# Nanobody design against a bacterial FAS1 domain-containing protein

Target, a bacterial FAS1 domain-containing protein: MRKLLAPLAIVGLLVSCGGDDSDVTPSTEAASTEETTTEAPAEEATDIVAIASGNEDFSTLVAAVAAAGLVETLQGEGPFTVFAPTNEAFAALPAGLVDKLLLPENKDLLVKILTYHVVSGTVLAADVTAGDVPTVEGQNITITTDMGVKVNGATVTATDIIASNGVIHVIDAVILPPDVDPSAL

Starting nanobody, numbered sequentially along the chain: QVQLVESGGGSAQPGGSLRLSCAVSGSTSKPDFMGWFRQAPGKQRELVARIHVPFGVPNYADSVKGRFTISRDNGWNTVYLQSNSLKPEDSAVYYCNVMYRPPGSFDTYDYWGQGTQVTVSS

Nothing here is measured: all structures and effects on binding are model predictions.

## Round 1

D32H with V57F likely makes a poorer binder than the starting design, the first incumbent. Binder D32, in CDR1, hydrogen-bonds to target S120, while V57, in CDR2, only grazes target V136. The variant has no reliable pose. Either added ring could crowd the interface, but their effects cannot be separated.

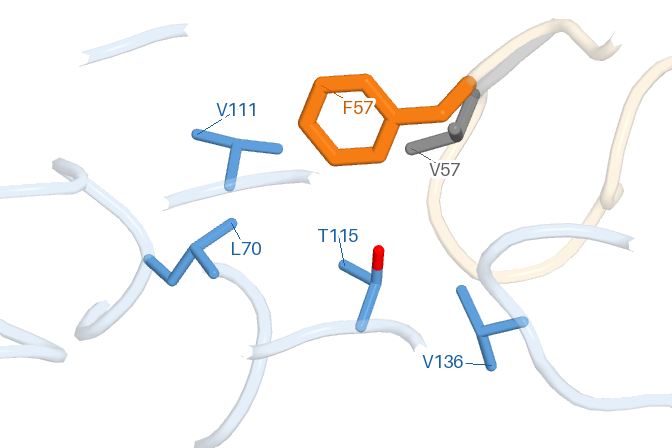
V57F overlaid on the earlier pose near target T115 and V136, with the old side chain gray, the new one orange and target residues blue. Throughout, dashed lines are the polar contacts of just the one model drawn; the text goes by what most predictions agree on, which may be fewer bonds.

## Round 2

Predicted affinity after D32S and F55L stands below the incumbent's. Binder F55, in CDR2, packs into a largely hydrophobic patch of target T73, L74, F80, T115, V118 and V136. The variant cannot be placed confidently. Leucine may fill this patch less well, though serine at 32 may also fall short of target S120.

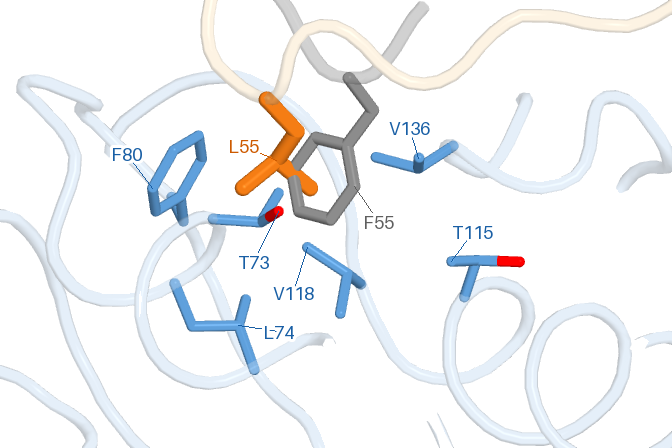
F55L beside target L74, F80, V118 and V136.

## Round 3

Modeling suggests that, with H52M, P54L and G104L, the binder loses affinity. In CDR2, H52 hydrogen-bonds to target S120 and packs against V136, and P54 brushes target F80. G104, in CDR3, makes a backbone hydrogen bond with target T122. No dependable pose emerges. Methionine cannot reproduce histidine's hydrogen bond, and the leucines may reshape their loops, so any of them could be responsible.

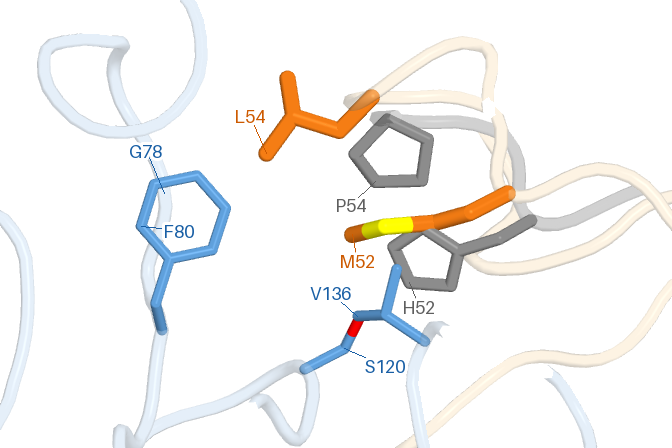
H52M and P54L near target F80, S120 and V136.

## Round 4

For P58K, predicted affinity goes down. Binder P58, in CDR2, has no persistent target contact, and the lysine variant's position is uncertain. The contacts do not explain the loss.

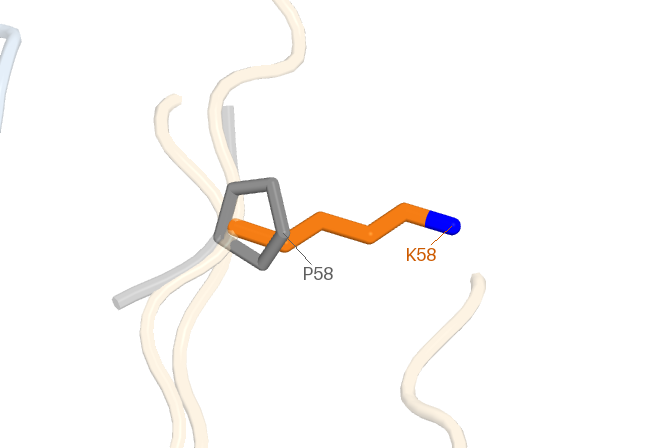
P58K, with no target residue close enough to draw.

## Round 5

R101S likely gives a better binder and becomes the incumbent. In CDR3, R101 hydrogen-bonds to the backbone of target S120 and P134 and packs against S120. Serine keeps only the packing, while binder D32 now packs against S120 too. A small side chain may let the loops settle around this residue, outweighing the lost hydrogen bonds.

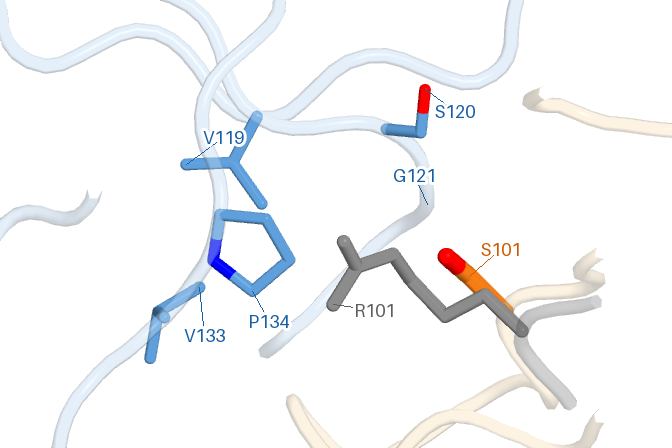
R101S near target S120 and P134.

## Round 6

After D32S, S101R and P103R, predicted affinity stands far below the incumbent's. Binder D32 and S101 both rest against target S120, with D32 hydrogen-bonded to it, and P103 in CDR3 skims target T122. The variant lacks a trustworthy pose. Restoring R101 plausibly undoes the previous gain, but the other substitutions may contribute.

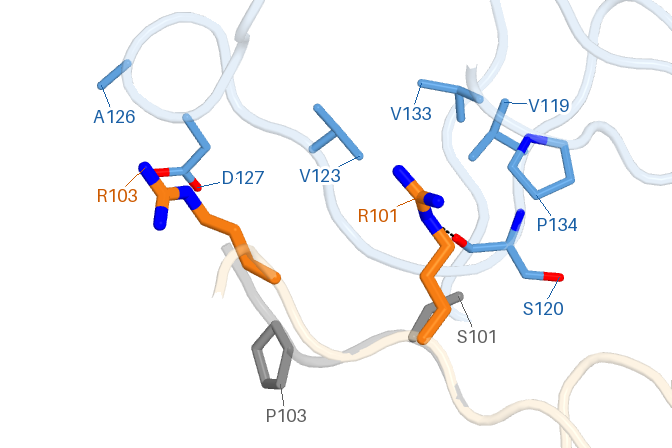
S101R and P103R near target S120, D127 and P134.

## Round 7

With D32N, the modeled binder loses much of its affinity. The incumbent's D32 hydrogen-bonds to target S120 and packs against it, whereas the variant finds no convincing pose. Asparagine is similar in size but neutral, so this version of the interface may depend on aspartate's stronger hydrogen-bond acceptor.

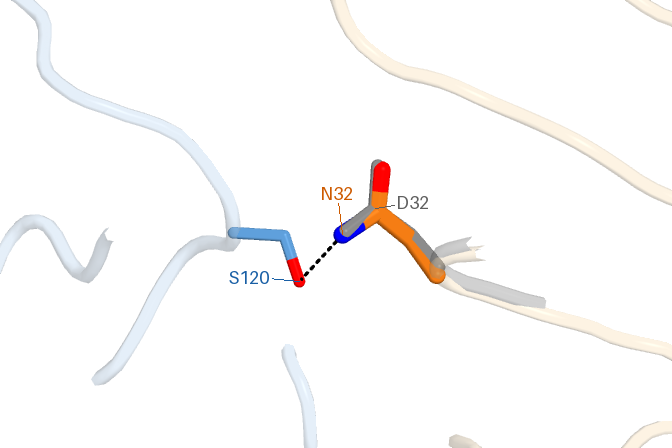
D32N beside target S120.

## Round 8

For F33I, predicted affinity drops sharply. Binder F33, in CDR1, lies only lightly against target T135 and V136, and the variant cannot be positioned reliably. Such slight contact hardly explains the loss. The aromatic ring may help support the neighboring binder loops.

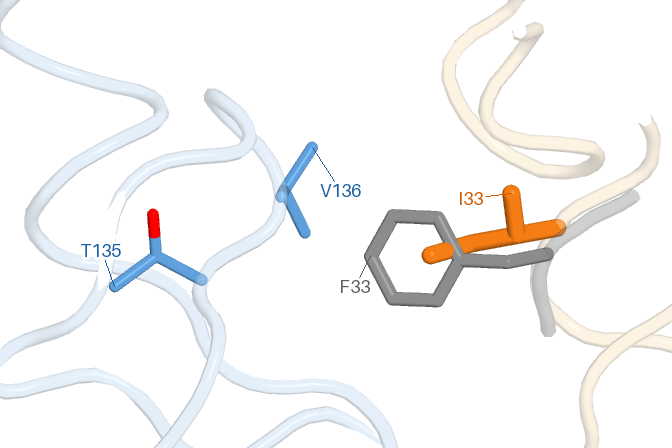
F33I beside target T135 and V136.

## Round 9

D32N with G104S likely makes a better binder, and both carry forward. Binder N32 only brushes target S120, giving up the hydrogen bond. S104 lightly touches target T122, V123 and D127, and the backbone hydrogen bond to T122 passes from G104 to binder P103. Binder N59 gains a hydrogen bond to the backbone of target E137. Less favorably, binder P54 stops packing against target F80, and binder D62 approaches the like-charged target D179.

This variant differs from that of round 7 only by G104S, so serine accounts for the rescue, perhaps by steadying CDR3 in a shifted arrangement.

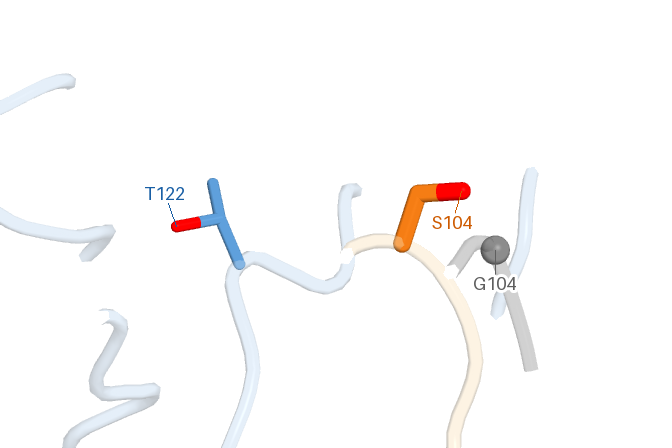
G104S beside target T122, with the old binder overlaid on the new pose.

## Round 10

Predicted affinity after P58K stands far below the incumbent's. Binder P58 now just reaches target E137, but the lysine variant again has no credible pose. That marginal contact does not account for the drop. CDR2 may need proline's rigidity in this background.

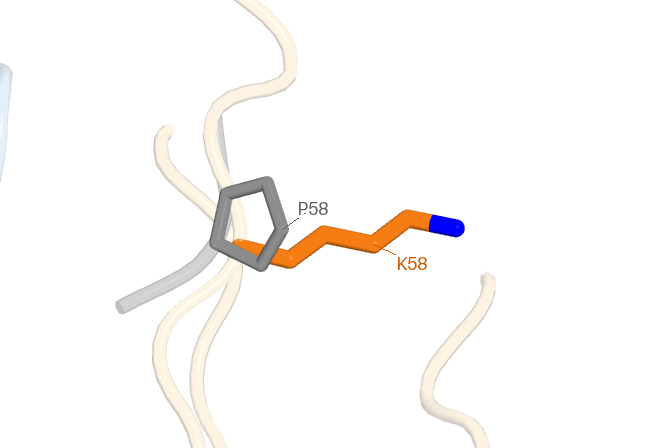
P58K, with no target residue within drawing range.

## Round 11

Modeling suggests that P54Y, V57Y and P58L together cost the binder a great deal of affinity. The original CDR2 residues make only glancing contacts: P54 with target T73, V57 with T115, V136 and E137, and P58 with E137. The variant's placement is unresolved. Larger side chains and the loss of both prolines could distort the loop that presents binder F55.

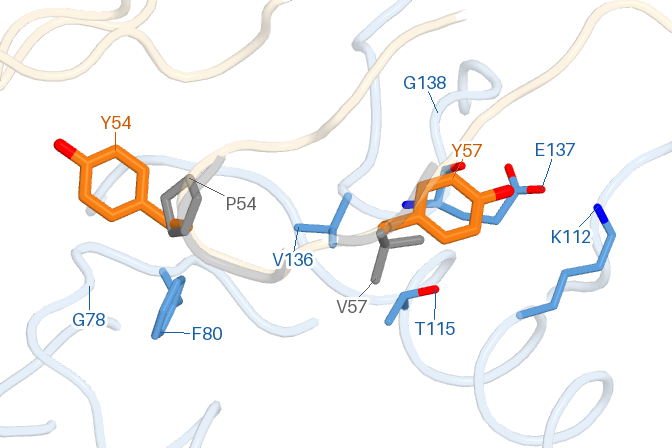
V57Y and P54Y overlaid on the earlier pose near target F80, T115, V136 and E137.

## Round 12

For N32D, M34L and P54D together, predicted affinity goes up, making this the incumbent. Binder D32 recovers the hydrogen bond to target S120. D54 packs against target F80, where proline merely grazed T73. Neither methionine nor leucine at CDR1 position 34 contacts the target consistently, so any effect there is presumably indirect. This round alone cannot apportion the gain.

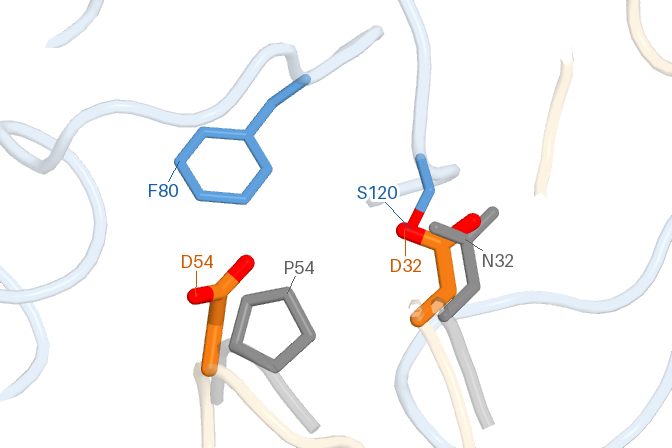
P54D and N32D near target F80 and S120.

## Round 13

D32Y, H52M and N59Y likely make a far poorer binder. The incumbent's D32 and H52 hydrogen-bond to target S120, and H52 packs against V136. Binder N59, in CDR2, hydrogen-bonds to the side chain and backbone of target E137 and packs against G138. No reliable pose is found. Bulky or nonpolar replacements probably disrupt this close polar network, though no single substitution can be blamed.

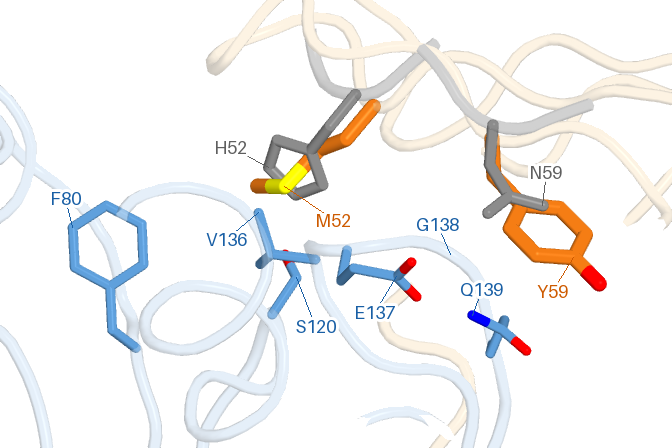
N59Y and H52M near target S120, V136, E137 and G138.

## Round 14

Predicted affinity after D32N stands above the incumbent's, and the substitution is kept. Binder N32 exchanges the hydrogen bond to target S120 for a light touch, while binder K30, in CDR1, gains a hydrogen bond to the backbone of target G78. A small loop shift may make the trade worthwhile.

The contrast with round 7 shows that the preference at 32 depends on the surrounding sequence. It also suggests that round 12's gain comes from M34L, P54D or both.

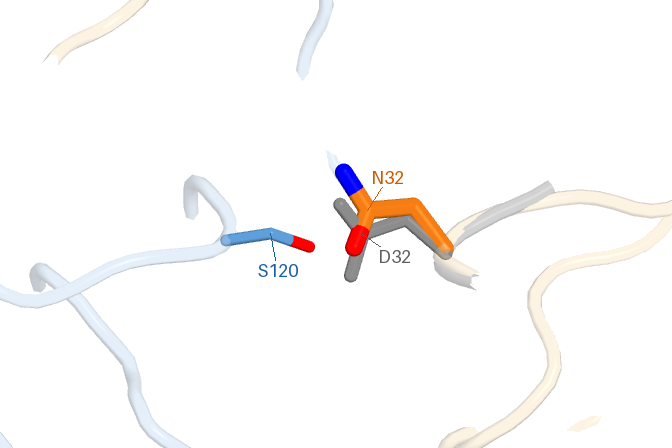
D32N next to target S120.

## Round 15

With P58K, the modeled binder gains affinity, and the substitution is kept. Binder P58 brushes target E137, while K58 has no lasting target contact. Instead, binder V57 now packs against E137, and N59 stops packing against target G138.

The benefit therefore looks indirect. This background differs from that of round 10 only by M34L and P54D, which may let CDR2 rearrange productively once proline is removed.

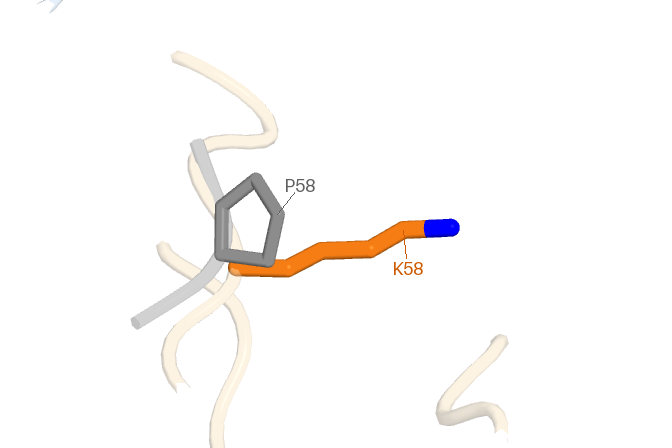
P58K, with no target residue near enough to show.

## The final design

The best design overall comes from round 15: QVQLVESGGGSAQPGGSLRLSCAVSGSTSKPNFLGWFRQAPGKQRELVARIHVDFGVKNYADSVKGRFTISRDNGWNTVYLQSNSLKPEDSAVYYCNVMYSPPSSFDTYDYWGQGTQVTVSS

It carries D32N, M34L, P54D, P58K, R101S and G104S, and is predicted to bind far better than the start, with a confidently modeled interface. In this final model, binder N32 does hydrogen-bond to target S120, so that contact appears to vary between models.

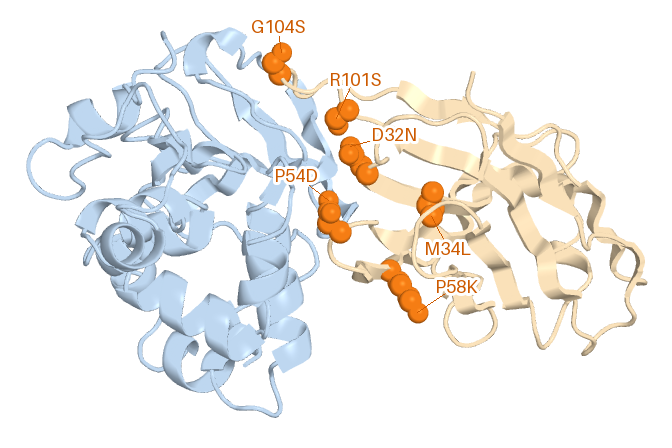
The final complex, with the target pale blue, the binder pale orange and side chains that differ from the start as orange spheres.

## What this target wants

The predictions favor aromatic anchors on two largely hydrophobic patches. Binder F55 covers target L70, T73, L74, F80, T115, V118 and V136. Binder F106 covers target T81, F83, V119, V123, V128, V133 and I143. Their importance is inferred mainly from contacts, since F55 is never changed alone and F106 is never changed at all. Binder F33, against target V136, is also best left aromatic.

Around these anchors, the models favor well-placed hydrogen bonds. Binder H52 and a compact polar residue at 32 engage target S120. Binder K30, R50, N59 and P103 bond to the backbone of target G78, G138, E137 and T122, respectively. Small serines suit binder positions 101 and 104, while D54 and V57 fit against target F80 and E137.

The predictions argue against arginine at binder position 101, isoleucine at 33, and combinations that put bulky or nonpolar replacements at 32, 52, 54, 57 and 59. They favor N32 only in designs that also have S104, and K58 only once L34 and D54 are present, so neither should be assumed to help in another background.